Interviewer: What is the target, and where is its site?

Designer: It is an anti-anti-sigma factor from the Bacteroidota/Chlorobiota group. The site is a mostly helical patch with both polar and hydrophobic side chains, and the binder is a nanobody. All structures here are predicted, and every verdict on binding comes from scoring their interfaces, not from measurement.

Interviewer: The target sequence is: MEFKTENIELNGQTFTSVILDDESPGLSKLSELKQIILEKLETGQKFIAIDLGSVSNMNSSGLGILISCLKSVKEFQGEFVLLNPCDKLRHIFQITKLDSVFNII

The starting nanobody is: QVQLVESGGGLVQPGGSLRLSCAASGSISSDIPMGWYRQAPGKQRELVAHILSEDITGYADSVKGRFTISRDNAKNTVYLQMNSLKPEDTAVYYCNELELDPLVDPNYRADEYASWGQGTQVTVSS

In silico complex, binder last:
């Protein structure tokens, strides 16, 4: 499955924003997302954002994949940002302590 | 199918320490969040610690500062180091994948997880 992407500006830096267009993404969709991010990193796109604006639910495996994406971006000396999470998802990040780990806008 | 086996429990005096192990019998991604739970006699099972990655962990208030969860991905094993043990820590300890629905919605009730191992007994007594 292809993901929509766009370039956005965050603090004067161009990020490649990958849009997760799924209200409740499953493991298969999130694994594809990780593969897309790896491909972008290998082509030199080190400033990666994931737009969570359409997401209302995520399970623990989904959080694991987001953490894996962060680790991969950091290995390439890049920056990783999560955009537009709903209140439920922000609460998940808070109670799991991921709000201090992810850069969330 | 991945099987999880808890070990490392035993009888210990108050103030003592134990290290619990949760070994996976098959391949498990290092990215799968895991939790340690405990169930004292006559009480509901409760989450005591969780690990999302090697450096991202959380604890129940009752064990914070005394328990440490960690993960060795090369051994497919999750550990719970329990220090300064108290009689109140007496319980059967279980590991499992972390379930988020009860954490997100305080009114949400999942009757039970699909499966649990046999657990490992921790008894803190004089």
């Amino acid at each position: 499955m292809e993901f929509k992407t766009e370039n956005i500006e965050l603090n004067g830096q161009t990020f490649t924003s990958v849009i997760l267009d799924d209200e409740s993404p499953g493991l298969s969709k999130l694994s594809e997302l990780k593969q897309i991010i790896l491909e972008k990193l290998e082509t030199g796109q080190k400033f990666i954002a994931i737009d969570l604006g359409s997401v209302s639910n995520m399970n623990s495996s989904g959080l694991g994949i987001l953490i894996s994406c962060l680790k991969s971006v950091k290995e390439f000396q890049g920056e990783f940002v999560l955009l537009n999470p709903c209140d439920k998802l922000r609460h998940i990040f808070q109670i799991t302590k991921l709000d201090s780990v992810f850069n969330i806008i | 199918q991945v099987q999880l086996v808890e070990s490392g429990g035993g009888l210990v005096q108050p103030g003592g320490s134990l290290r619990l192990s949760c070994a996976a019998s098959g391949s498990i991604s290092s990215d799968i969040p895991m939790g340690w739970y405990r169930q004292a006699p006559g009480k509901q099972r409760e989450l005591v610690a969780h690990i999302l990655s090697e450096d991202i962990t959380g604890y129940a208030d009752s064990v914070k500062g005394r328990f440490t969860i960690s993960r060795d991905n090369a051994k497919n094993t999750v550990y719970l180091q329990m220090n300064s043990l108290k009689p109140e820590d007496t319980a059967v300890y279980y590991c499992n994948e972390l379930e988020l629905d009860p954490l997100v919605d305080p009114n949400y009730r999942a009757d039970e997880y699909a499966s649990w191992g046999q657990g490992t007994q921790v008894t803190v007594s004089s």

Numbering is sequential along each chain, with no antibody scheme. Round one makes the edit L98I in the binder's CDR3. What happens?

Designer: The starting design, our baseline, has no reliable pose, so the leucine's contacts are unknown. Predicted affinity falls. The variant cannot be placed reliably either, so no contacts explain the drop, and L98 stays.

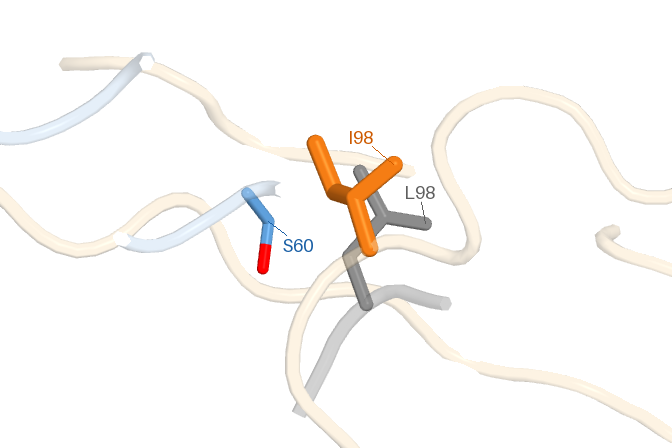
Binder edit L98I near target S60, with the old side chain gray, the new one orange and target residues blue. The close-ups each come from a single predicted structure, whose polar contacts are dashed; the text counts only contacts that most of the models share.

Interviewer: Round two is L103W, also in CDR3. How does a large aromatic ring fare?

Designer: Again, the leucine has no contacts to trust. The edit scores below the baseline and is dropped. The pose remains uncertain, and so does the cause.

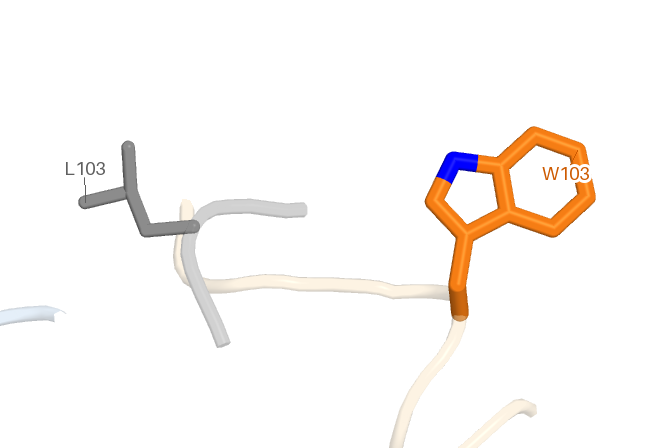
Binder edit L103W with the designs superimposed and no target residue close enough to draw.

Interviewer: Round three moves to CDR2 with L52V. What comes of it?

Designer: Binder L52 likewise has no dependable partners. With valine, predicted affinity rises sharply, and this becomes the baseline. A credible pose emerges, with binder V52 against target T96 and L98. Valine is shorter than leucine but still hydrophobic, so it may let CDR2 settle onto this patch without crowding.

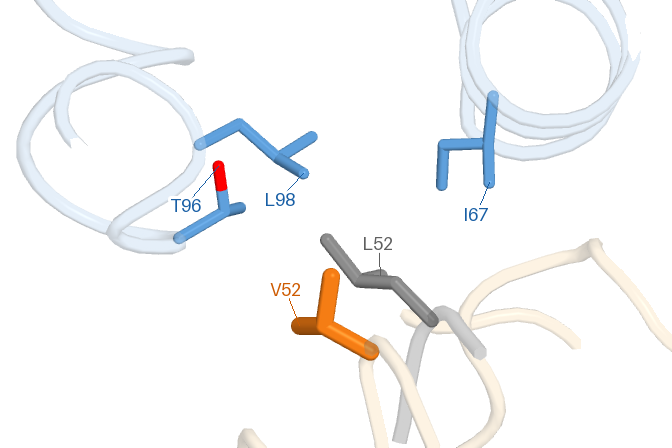
Binder edit L52V with target I67, T96 and L98.

Interviewer: Round four repeats L98I, now with V52 present. What is the result?

Designer: In this baseline, the binder's L98 makes a backbone hydrogen bond to target S60. The variant scores far below it and has no reliable pose, so leucine stays. Isoleucine branches at the beta carbon, next to the backbone, and may distort the loop geometry that the bond needs.

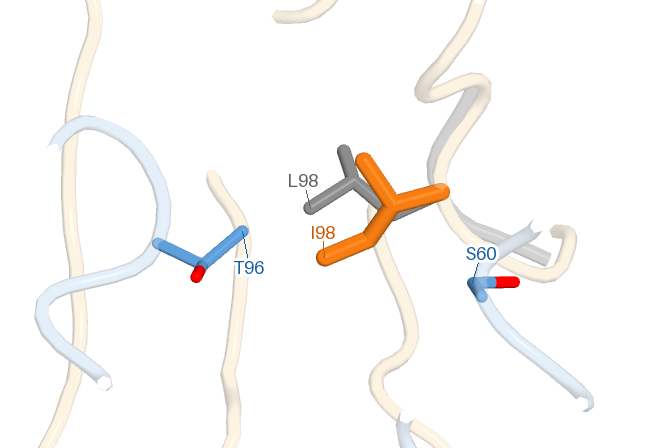
Binder edit L98I with target S60 and T96.

Interviewer: What about I32K, in CDR1, for round five?

Designer: Binder I32 rests against target S60 and S61. Lysine greatly underperforms in silico and is discarded. The binder's placement becomes uncertain, perhaps because a long, charged chain fits poorly where a compact, branched one meets these small serines.

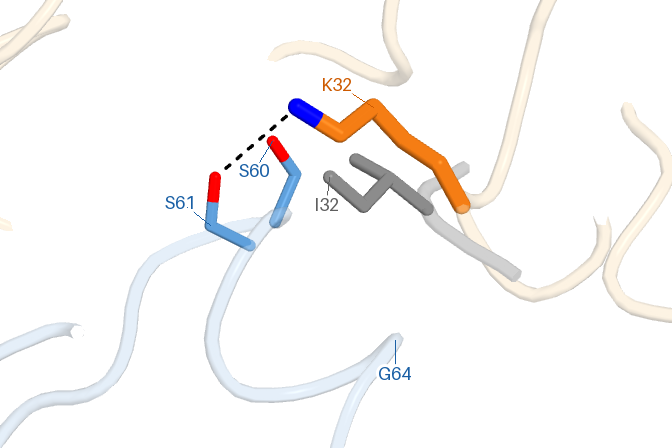
Binder edit I32K with target S60, S61 and G64.

Interviewer: Round six tries I32L. How does the isomer compare?

Designer: It replaces the same contacts with target S60 and S61. Predicted affinity falls steeply, so I32 remains. No dependable pose is left to inspect. Since leucine matches isoleucine in size and is similarly hydrophobic, the likely issue is shape, particularly the loss of beta branching.

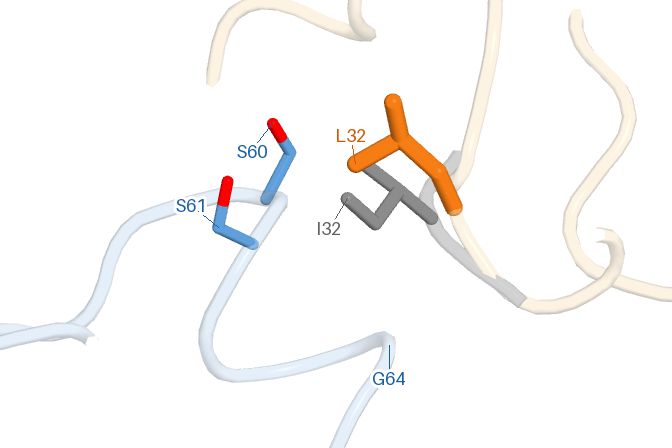
Binder edit I32L with target S60, S61 and G64.

Interviewer: Round seven returns to CDR3 with V104F. What does that valine touch?

Designer: It lies against target H91, I92 and I95, along one face of a helix. Phenylalanine scores far below the baseline and is not kept. The model no longer places the binder with confidence, and the ring is probably too bulky for that spot.

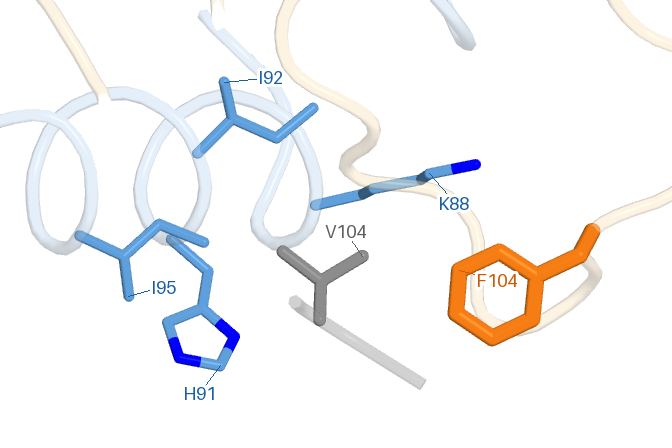
Binder edit V104F superimposed on the baseline pose, with target K88, H91, I92 and I95.

Interviewer: And L103N in round eight?

Designer: Binder L103 now leans on target I95. The edit brings a large fall in predicted affinity, so leucine stays. The variant lacks a trustworthy pose, plausibly because a polar amide is a poor partner for the target's isoleucine.

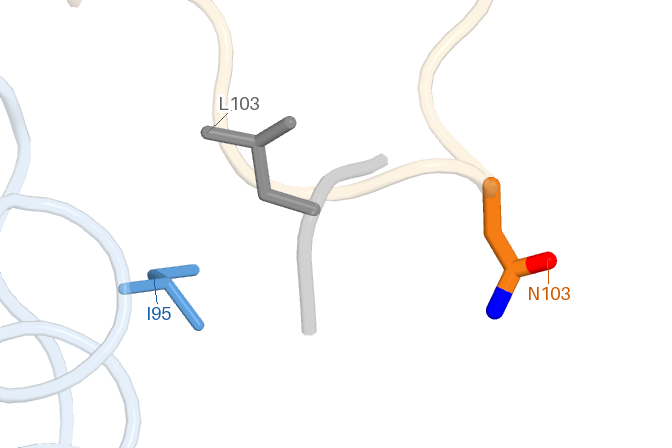
Binder edit L103N superimposed on the baseline pose, with target I95.

Interviewer: Round nine is V104I. What does one extra carbon do?

Designer: The valine's partners are still target H91, I92 and I95. Isoleucine underperforms in silico, and V104 is retained. The new side chain only grazes those residues, and binder D101 loses its salt bridge to target K88. Together with phenylalanine, this suggests that extra bulk pushes the loop off the helix.

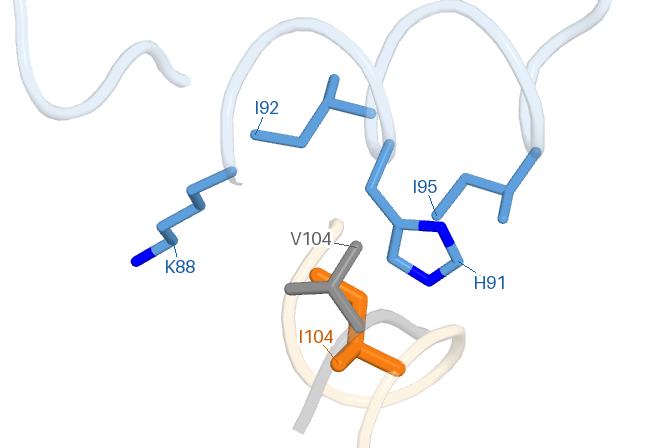
Binder edit V104I with target K88, H91, I92 and I95.

Interviewer: Round ten makes E97D in CDR3. How does it go?

Designer: Binder E97 hydrogen-bonds to target S61. Aspartate scores far below the baseline and is set aside. Its pose is unresolved. The charge is unchanged but the chain is one carbon shorter, so reach probably matters.

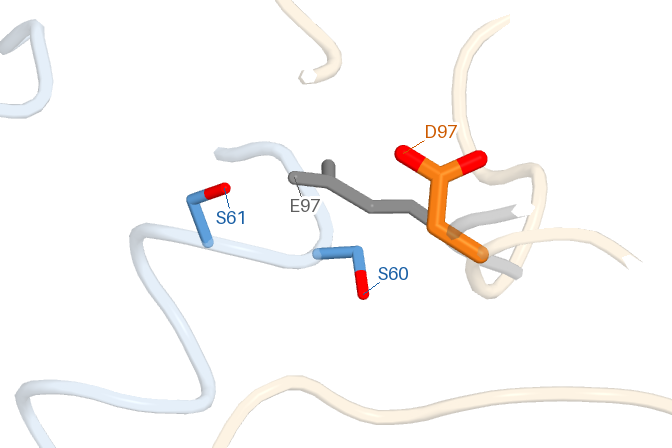
Binder edit E97D with target S60 and S61.

Interviewer: Round eleven is A110V, further along CDR3. What happens there?

Designer: Binder A110 has no consistent contact with the target. Predicted affinity rises, and V110 joins V52 in the baseline. Valine has no consistent contact either, and binder V104 stops touching target I92, so the contacts do not explain the gain. An effect on loop shape is one possibility.

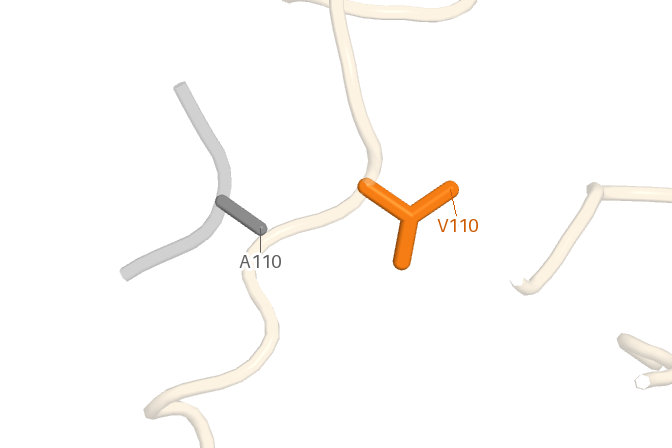
Binder edit A110V with the designs superimposed and no target residue close enough to draw.

Interviewer: How does E97T do in round twelve?

Designer: It replaces the glutamate bonded to target S61. The variant underperforms heavily in silico, leaving the baseline as it is. Threonine only brushes target S60, the pose shifts, and binder P33 loses contact with target L63. This hydroxyl seems to sit too close to the backbone to do glutamate's job.

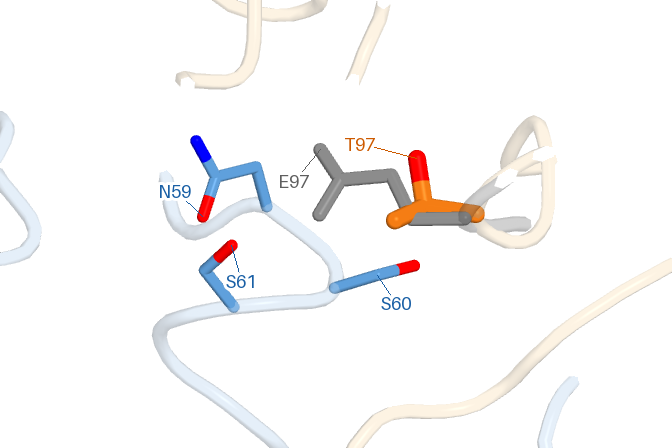
Binder edit E97T with target N59, S60 and S61.

Interviewer: Round thirteen puts proline there, E97P. What follows?

Designer: The starting contact is again the bond to target S61. Predicted affinity falls a long way, and the edit is dropped. Proline skims target S60, the binder moves, and its L103 leaves target I95. Proline's side chain cannot hydrogen-bond, and its ring may also constrain the base of CDR3 unfavorably.

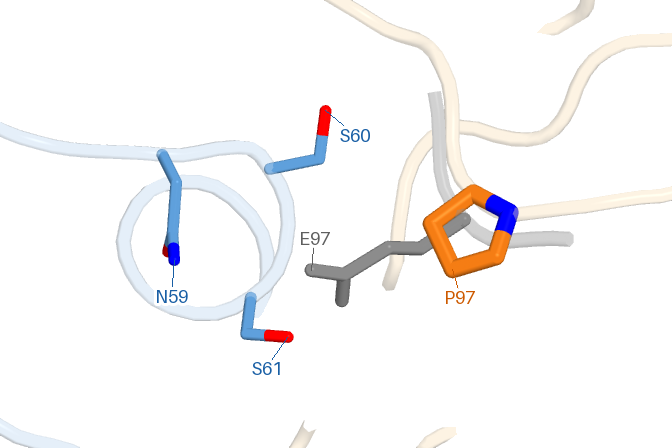
Binder edit E97P with target N59, S60 and S61.

Interviewer: Round fourteen is L98A. What does a small side chain do?

Designer: Binder L98 has that backbone hydrogen bond to target S60. Alanine scores far below the baseline, so leucine is kept. No convincing pose remains. Both alanine and isoleucine retain the backbone groups, which suggests that leucine's size and shape hold this stretch in position.

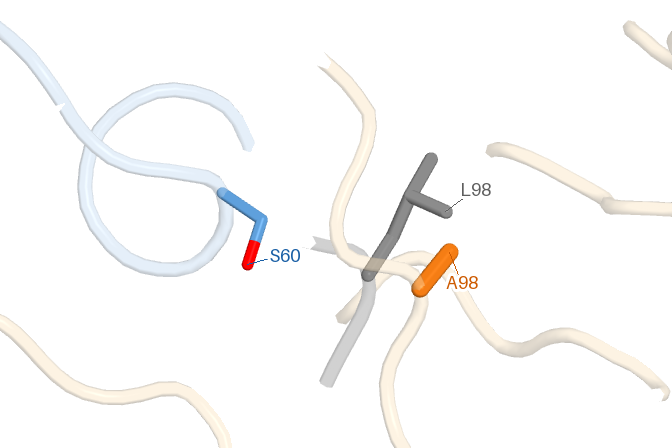
Binder edit L98A with target S60.

Interviewer: What about E97N in round fifteen?

Designer: An amide replaces the carboxylate bonded to target S61. It underperforms by a wide margin in silico, and E97 stays. Asparagine bonds to target S60 instead, in a shifted pose. Binder I56 and Y108 gain contacts with target V101 and N59 respectively, and binder T57 gains a backbone hydrogen bond to target K97, while binder L103 loses target I95. Apparently the new contacts cannot make up for the arrangement that the longer glutamate supports.

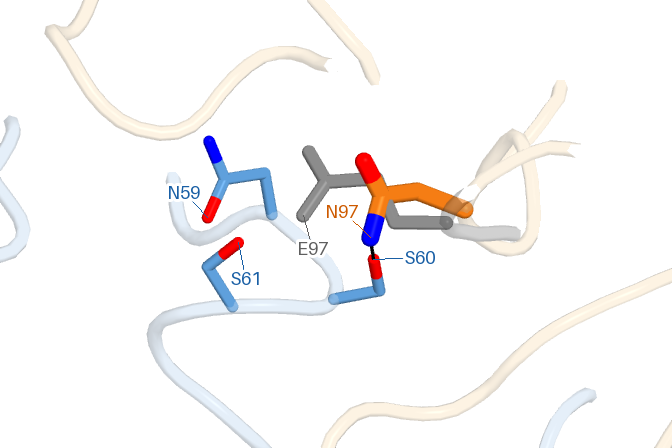
Binder edit E97N with target N59, S60 and S61.

Interviewer: Round sixteen is I32T, back in CDR1. How does it compare?

Designer: Binder I32 sits against target S60 and S61. Threonine scores above the baseline and is carried forward. It touches only target S60. Unlike lysine and leucine, it keeps the beta branch, and its smaller, more polar side chain may suit these serines, although no hydrogen bond appears.

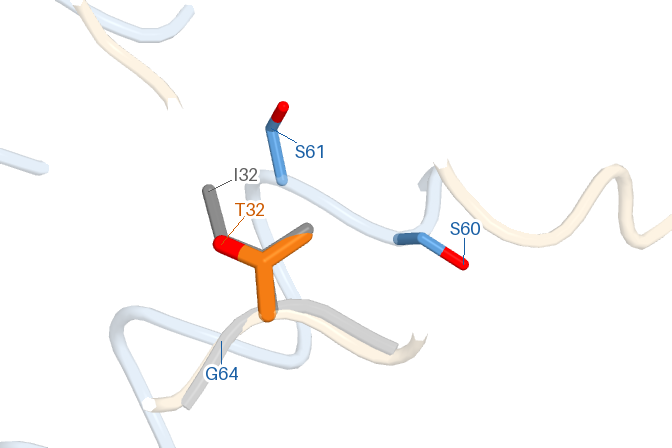
Binder edit I32T with target S60, S61 and G64.

Interviewer: Which design is best overall?

Designer: The one carrying I32T, L52V and A110V. It scores far above the start, and its predicted interface is moderately confident. Its sequence is: QVQLVESGGGLVQPGGSLRLSCAASGSISSDTPMGWYRQAPGKQRELVAHIVSEDITGYADSVKGRFTISRDNAKNTVYLQMNSLKPEDTAVYYCNELELDPLVDPNYRVDEYASWGQGTQVTVSS

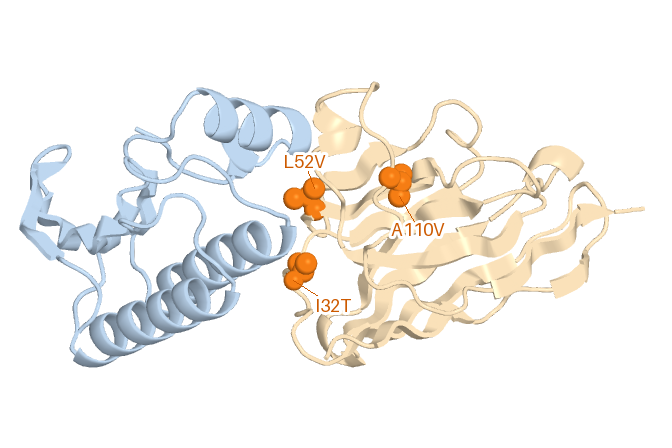
The whole final complex, with the target pale blue, the binder pale orange and side chains that differ from the start as orange spheres.

Interviewer: So what does this target want from a binder?

Designer: Around target S60 and S61, the predictions favor a compact, beta-branched residue at binder position 32, with threonine the best tried. They also favor glutamate at 97 to reach target S61, and leucine at 98 for the backbone bond to target S60.

For hydrophobic packing, they favor binder V52 against target T96 and L98, binder L103 against target I95, and binder V104 against target H91 and I95. Binder V110 is preferred to alanine without a steady contact.

Other modelled contacts are untested by edits. Binder D31 hydrogen-bonds to target S68 and forms a salt bridge with target K71. Binder P33 meets target S60, L63 and I67, binder I56 meets target K97, and binder L100 meets target N59, L63 and I92.

On the binder, the predictions argue against shortening 97, adding bulk at 104, putting lysine or leucine at 32, and replacing the leucines at 98 and 103. They favor a close match in length and branching, which similar chemistry alone does not supply.